# Minibinder design review: the But2 C-terminal domain protein of Endocarpon pusillum

Target sequence: MKFQSAAAFLLAATVSITLAAPTPGALQRRNIEELYPDFTSQYNVGTGAITYDTGVGLISKSPTNGGQDTTTLVTFNIPAAWSSYNTCRLVFTSATTSSVSGSGRADVFTSLSPAQQSTASWPPGNLRDIHFGRLLAAPGTEATWEQSFVAPDIPCAEIAGHAYGGELVGVYDTDYITWTPGTDGPKIVVVN

Starting binder, 63 residues: VRFSKLGYLSRPNAEASRDYFREVLEEMGGSLTEEAREKYRQRLAEVEELLADPNALPDTPQQ

Backbone model:
């Protein structure tokens, strides 16, 4: 809870960063490449348990679940060949068939310890790291960055050939977001 | 996001991360493995080094 209060400090309404992201709407893309996570896992906030490589995207947050919210952990392995591209961007899309209810928001963090087959729980797993910002999702759309603390665009050469862990965390009292890895949810794209 | 720069858009964003890494180490350090503590110490040191330069980050996010 304390870290959510620190995030509220970063929400000072006088400062919103709008990256040159497209307006939400129909999923129209000119991306040169798209990369979905290699692994998608679930983390139970109440117990610290990690369920490795479920192949399901799920954020579930409720005031009535005894603190047993679910977050989603993702692992991206960026191809070394992407070093020849210019701009890489973190995006989140929701298929028309995906569920989005409650707040529809996801706080995005990097993780210093992405889920692995050998890691069944925090604290060796899911070491929540840098807060990228907050996504607002809706079925059939690309999520918008309601808040950004770290730029979601980065030179592709800086990430090519490396692995990155991330966590998507539910926001406010109730939140329910689902996706199918490989079809929708978080991905890294080459814009140019 | 770059490891050396960490990609923060403003000084307050970096300060919030610094405070978060301090809080993790101070309040949960005993529950972490030594490897995990070292990862957080390294992140804290990186953010503190960035913040030590008064010109490294803008005071407000840039458009």
């Amino acid at each position: 809870m304390k870290f959510q209060s620190a995030a509220a400090f970063l929400l000072a309404a006088t400062v919103s960063i709008t990256l040159a992201a497209p307006t939400p709407g129909a999923l129209q893309r000119r991306n040169i490449e798209e990369l979905y996570p290699d692994f998608t896992s679930q983390y139970n906030v109440g117990t610290g348990a990690i369920t490795y490589d479920t192949g399901v995207g799920l954020i579930s947050k409720s005031p009535t679940n005894g603190g047993q919210d679910t977050t989603t952990l993702v692992t991206f392995n960026i191809p070394a060949a992407w070093s020849s591209y210019n701009t890489c961007r973190l995006v989140f899309t929701s298929a028309t068939t995906s569920s989005v209810s409650g707040s529809g928001r996801a706080d995005v963090f990097t993780s210093l310890s992405p889920a692995q087959q050998s890691t069944a729980s925090w604290p060796p797993g899911n070491l929540r790291d840098i807060h990228f910002g907050r996504l607002l999702a809706a079925p059939g759309t690309e999520a918008t960055w309601e808040q950004s603390f770290v730029a979601p665009d980065i030179p592709c050469a800086e990430i090519a050939g490396h692995a990155y862990g991330g966590e998507l965390v539910g926001v406010y009292d109730t939140d329910y977001i689902t996706w199918t890895p490989g079809t929708d949810g978080p991905k890294i794209v080459v814009v140019n | 996001v770059r490891f050396s720069k960490l990609g923060y858009l403003s000084r307050p964003n970096a300060e919030a991360s610094r405070d978060y890494f301090r809080e993790v180490l101070e309040e949960m350090g005993g529950s972490l493995t030594e490897e995990a503590r070292e990862k957080y110490r390294q992140r804290l040191a990186e953010v503190e080094e960035l913040l030590a330069d008064p010109n490294a980050l803008p005071d407000t996010p840039q458009q």

The target is the ubiquitin 3 binding protein But2 C-terminal domain-containing protein, and the site consists mostly of loops. The binder's N-terminal loop runs along target S148 to A151, hydrogen bonding backbone to backbone. Its two helices cover target L112, W122 and L127 to I130. All structures and effects on binding described here come from computation, not experiment.

## The N-terminal loop and its neighbours

With G7R/K39G, the predicted interface is better than that of the starting design. Binder R7 keeps glycine's backbone hydrogen bond to target A151 and adds packing against that residue. In helix 2, G39 gives up the lysine's hydrogen bond to the backbone of target L112 and now only grazes it.

The binder also repositions, bringing its V1, R2 and F3 against target Y164, L112 and I154, respectively. This extra contact may explain the gain, though neither change can be credited alone. Both are carried forward.

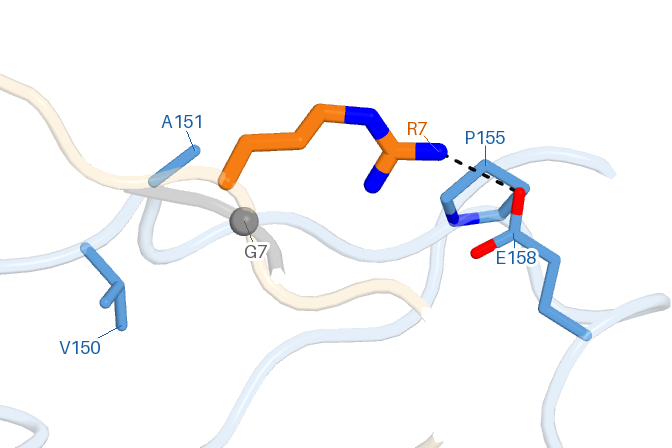
G7R beside target V150, A151, P155 and E158, with the old side chain in gray, the new one in orange and target residues in blue. The close-ups each come from a single predicted structure, whose polar contacts are dashed; the text goes by what most predictions agree on, which may be fewer bonds.

If we introduce L6A/N13A, predicted binding holds about steady. Binder position 6 keeps target I130 but loses V150 and I154, while alanine at 13 packs against target F149 as asparagine did. Neither larger side chain seems essential here. The best design so far is unchanged.

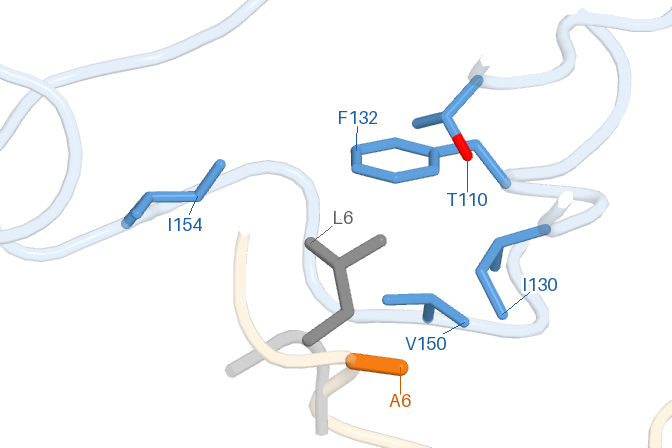
L6A with target T110, I130, F132, V150 and I154.

According to the prediction, L9M/N13A binds far worse than the best design so far. Binder L9 lies across target S148 to A151 and makes a backbone hydrogen bond with F149. M9 touches target I130 instead, and binder Y8 and S10 take up the backbone bonds to A151 and F149, suggesting that the loop has slipped by one residue. Binder A13 still meets target F149 and was tolerated in the previous design, so suspicion falls on the methionine.

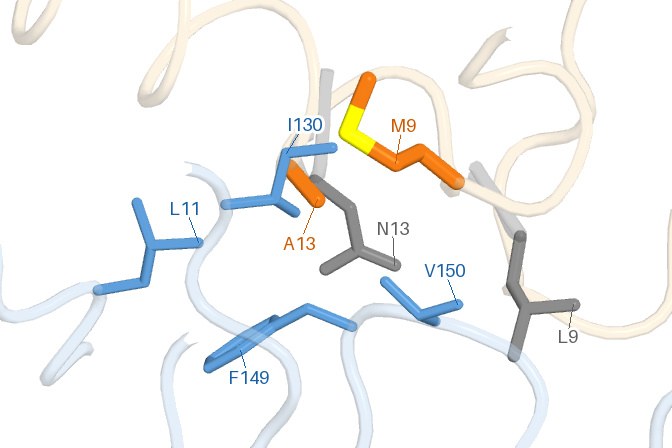
L9M and N13A near target L11, I130, F149 and V150, with the old binder laid onto the new pose.

For L6A/L9M, we'd expect binding to be far weaker than that of the best design so far. In a shifted pose, binder M9 retains target S148 and F149 but loses V150, A151 and the backbone bond. Binder A6 again reaches only target I130. L9M has now fared badly with each half of a neutral pair, which suggests that flexible methionine seats this loop less well than branched leucine.

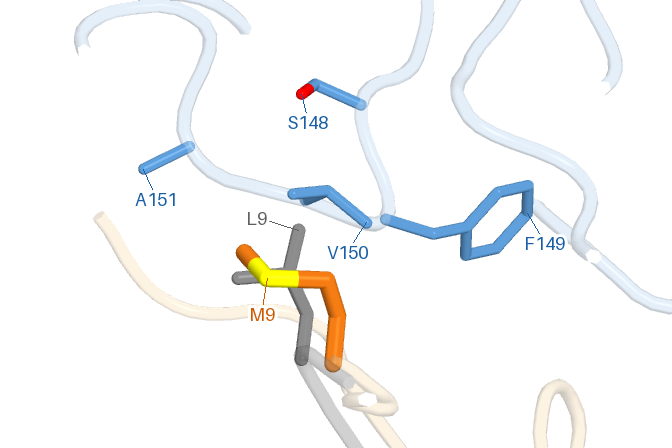
L9M against target S148, F149, V150 and A151.

The modelled interface for Y8K/S17L is far worse than that of the best design so far. The variant has no reliable placement, so its contacts cannot be read. Beforehand, binder Y8 rests on target I130 and V150, and S17 only brushes I130. A charged lysine is a plausible mismatch for that nonpolar surface, but the bulkier leucine may contribute too.

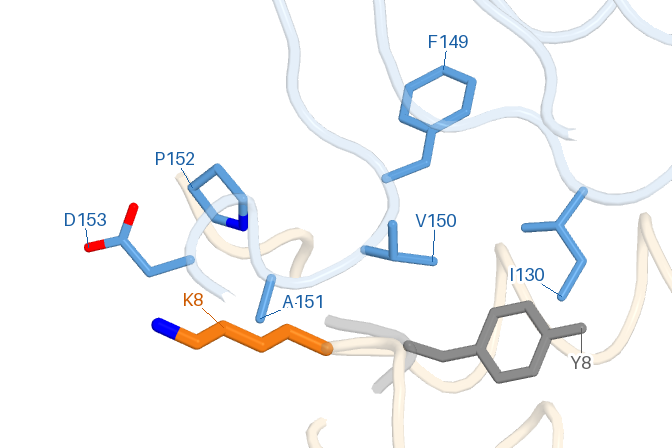
Y8K laid onto the earlier design's pose, near target I130 and F149 to D153.

## The two helices

Introducing E23K/G39K gives much looser predicted binding. Binder position 23 makes no lasting target contact with either charge. The restored K39 packs on target L112, but the pose moves and binder R2 loses that same residue, while F3 and K5 lose target I159 and E158. A long side chain at 39 may compete with the N-terminus, although the charge reversal at 23 could also matter.

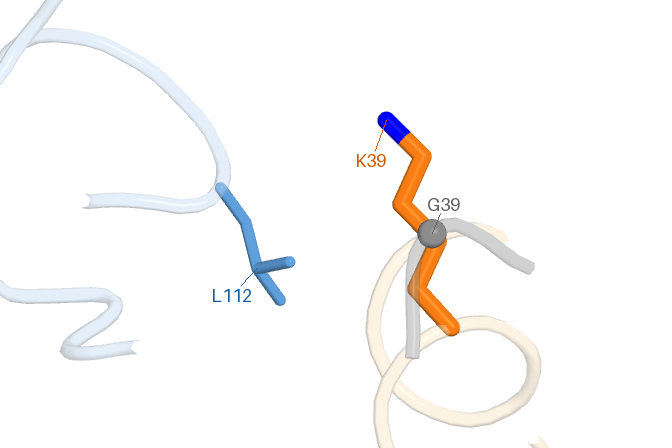
G39K next to target L112.

N13A/S17D is predicted to bind better than the best design so far. Binder A13 keeps its contact with target F149. Where serine only skimmed target I130, D17 hydrogen bonds to the backbone of target H131, a natural role for a short carboxylate. Elsewhere, binder F3 trades target I159 for F132, Y40 regains packing on R128, and L6 loses V150 and I154.

Since N13A earlier belonged to a neutral pair, the aspartate is the likelier source of the gain, though it is not tested alone. Both changes join G7R/K39G in the best design so far.

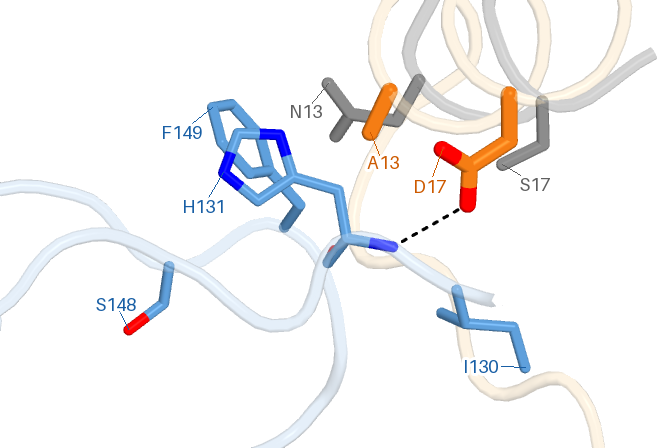
N13A and S17D with target I130, H131, S148 and F149.

## The loop beside target A151 and E158

For R7Q/Y20L, we'd expect weaker binding than from the best design so far. In that design, binder R7 also packs on target P155 and forms a salt bridge with E158. Neutral glutamine keeps only the backbone bond to A151. Binder L20 packs on the target's F3 and R128 but, lacking a hydroxyl, loses tyrosine's hydrogen bond to the R128 backbone. Either polar loss could account for the decline.

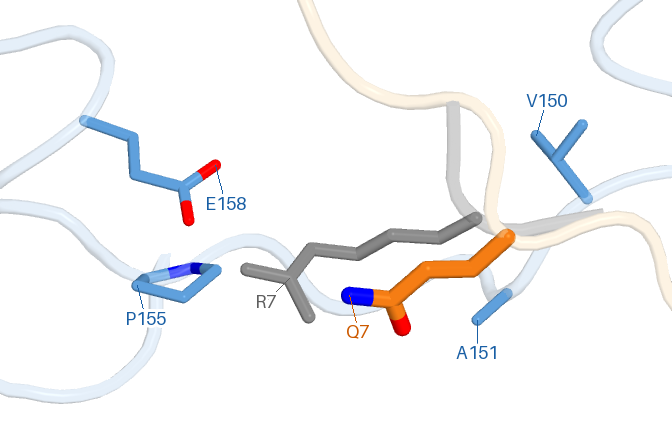
R7Q with target V150, A151, P155 and E158.

The predicted interface for R7K/L9Y is worse than that of the best design so far. Binder K7 keeps the backbone bond but misses target P155 and E158, so positive charge alone does not reproduce arginine's contacts here. Binder Y9 preserves all of leucine's contacts. However, the pose shifts, and binder V1 leaves target H162 and A163 while R2 leaves L112. Both arginine's reach and leucine's compact shape may help align the loop.

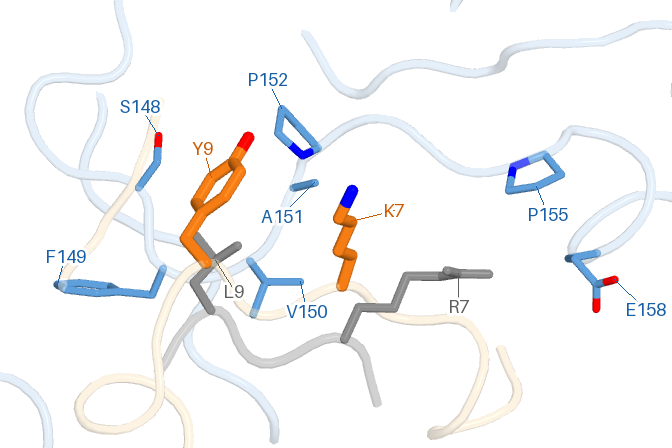
L9Y and R7K along target S148 to P152, with P155 and E158.

If we introduce R7I/Y20D, modelled binding becomes far looser. Binder I7 only grazes target F149 to A151, without the backbone bond or salt bridge. Binder D20 loses both the packing and the hydrogen bond at target R128, hardly touching even the target's A6. Aspartate is probably too short to replace the tyrosine, and the loop and helix 1 lose anchors together.

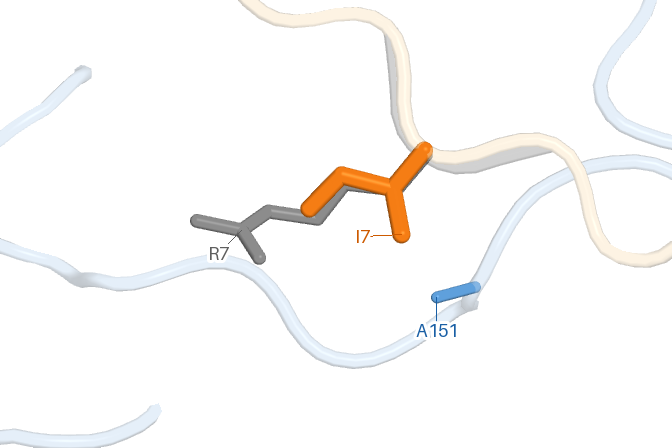
R7I near target A151, with the old binder laid onto the new pose.

According to the prediction, R7G/G39L binds worse than the best design so far. Binder G7 loses the backbone bond and arginine's contacts with target P155 and E158. Binder L39 packs on target L112, but R2 loses that contact, as it did with lysine at 39, and V1 loses target H162 and A163. The result fits a preference for arginine at 7, a small residue at 39, or both.

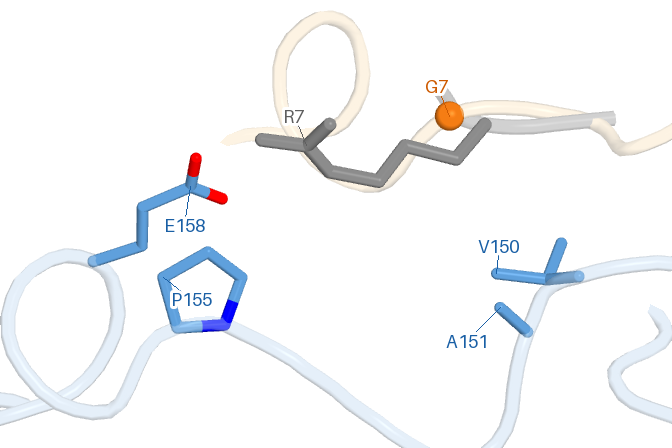
R7G with target V150, A151, P155 and E158.

## Nonpolar contacts across the site

For L6K/Y8G, expected binding is far weaker than that of the best design so far. No trustworthy pose emerges. The changes put a charge where binder L6 meets target I130 and remove the ring that covers target V150. Glycine may also make the loop too flexible.

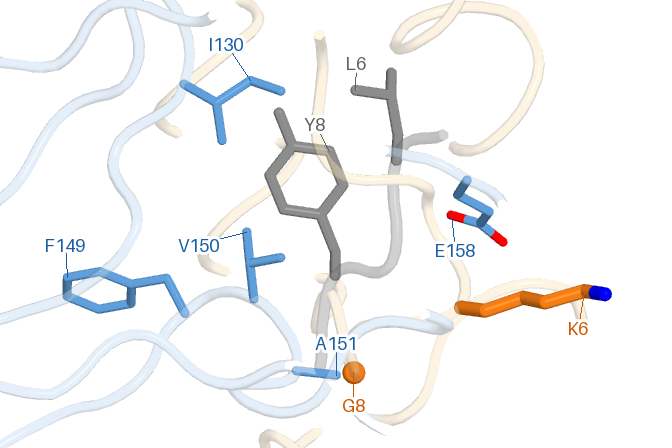
Y8G and L6K laid onto the earlier design's pose, near target I130, F149, V150, A151 and E158.

The computed interface for F3Y/A36R is worse than that of the best design so far. Binder F3 nestles among target T110, F132, I154 and Y164, whereas tyrosine keeps only T110 in a shifted pose. Its hydroxyl may be hard to accommodate in this largely nonpolar pocket. Binder R36 packs on target L127 as alanine did, but binder M28 loses target W122, so the change in helix 2 may share the cost.

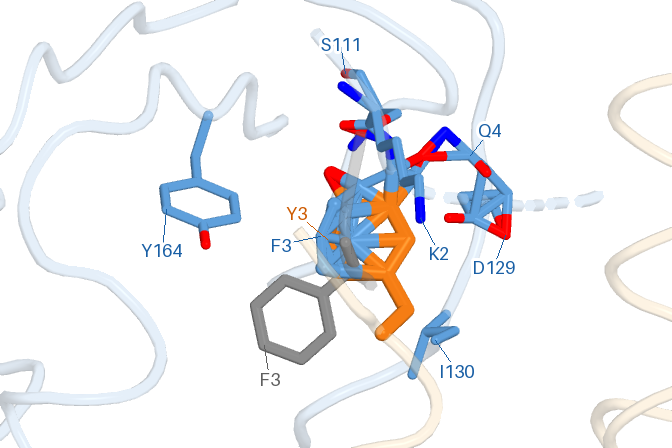
F3Y on the binder, with the target's K2, F3, Q4, S111, D129, I130 and Y164.

With Y8L/L32Y, predicted binding is much looser. The binder again lacks a dependable placement. Beforehand, binder Y8 covers target V150, and L32 lightly touches target W122, P123 and L127. Leucine at 8 may not substitute for a flat ring, or tyrosine at 32 may crowd its neighbours; the contacts cannot tell us which.

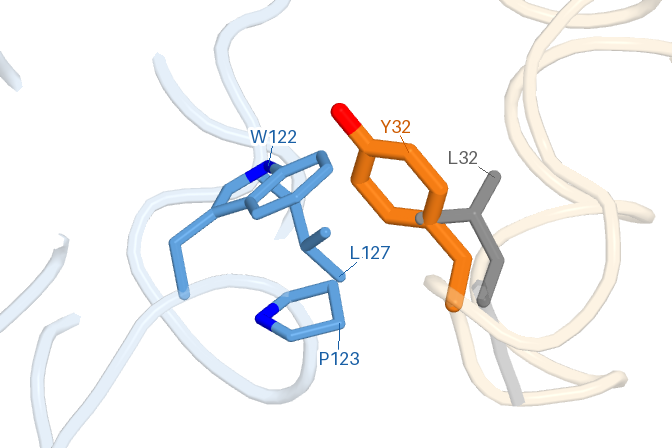
L32Y laid onto the earlier design's pose, beside target W122, P123 and L127.

L9W/F21R is predicted to bind far worse than the best design so far. The prediction cannot settle on a pose. Tryptophan may be too bulky for binder L9's place along target S148 to A151. Binder F21 packs on target D129, and although arginine could in principle pair with that acid, there is no evidence that it does.

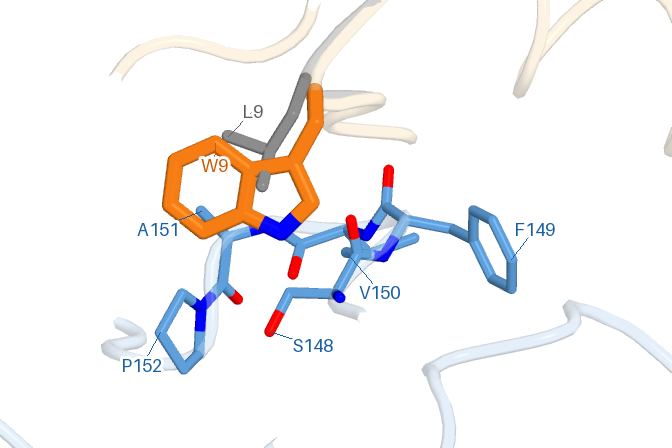
L9W laid onto the earlier design's pose, along target S148 to P152.

## The resulting interface

The best design overall carries G7R/N13A/S17D/K39G. It has a confidently modelled interface and is predicted to bind far better than the starting design.

Final sequence: VRFSKLRYLSRPAAEADRDYFREVLEEMGGSLTEEAREGYRQRLAEVEELLADPNALPDTPQQ

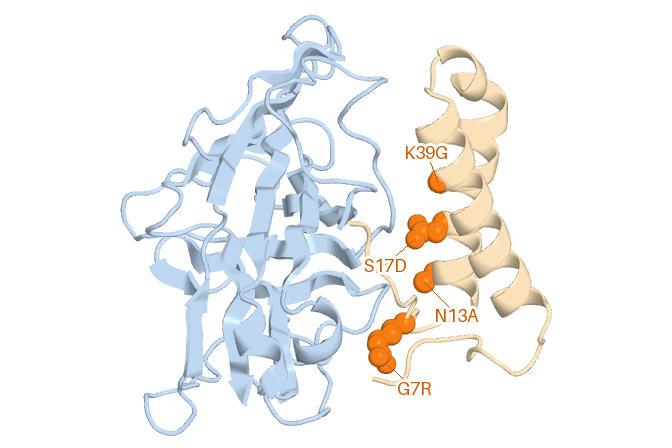
The whole final complex, with the target in pale blue, the binder in pale orange and side chains that differ from the start as orange spheres.

## What the target wants from a binder

The predictions favor a loop held against target F149 and A151 by backbone hydrogen bonds. On the binder, they favor arginine at 7 to reach target P155 and E158, tyrosine at 8 over V150, and leucine at 9 along S148 to A151. Phenylalanine at 3 suits the pocket around target F132 and Y164.

In the helices, they favor aspartate at 17 for the target H131 backbone, tyrosine at 20 for the R128 backbone, and glycine at 39 beside L112, with alanine sufficient at 13. Binder Y40 against target L112, L127 and R128, and R43 paired with target D129, also carry the modelled interface, though neither is varied.

The predictions argue against methionine or large rings at 9, replacing R7, Y8 or Y20, adding a hydroxyl at 3, and long side chains at 39. Because every design changes two residues at once, these preferences for individual positions remain inferences.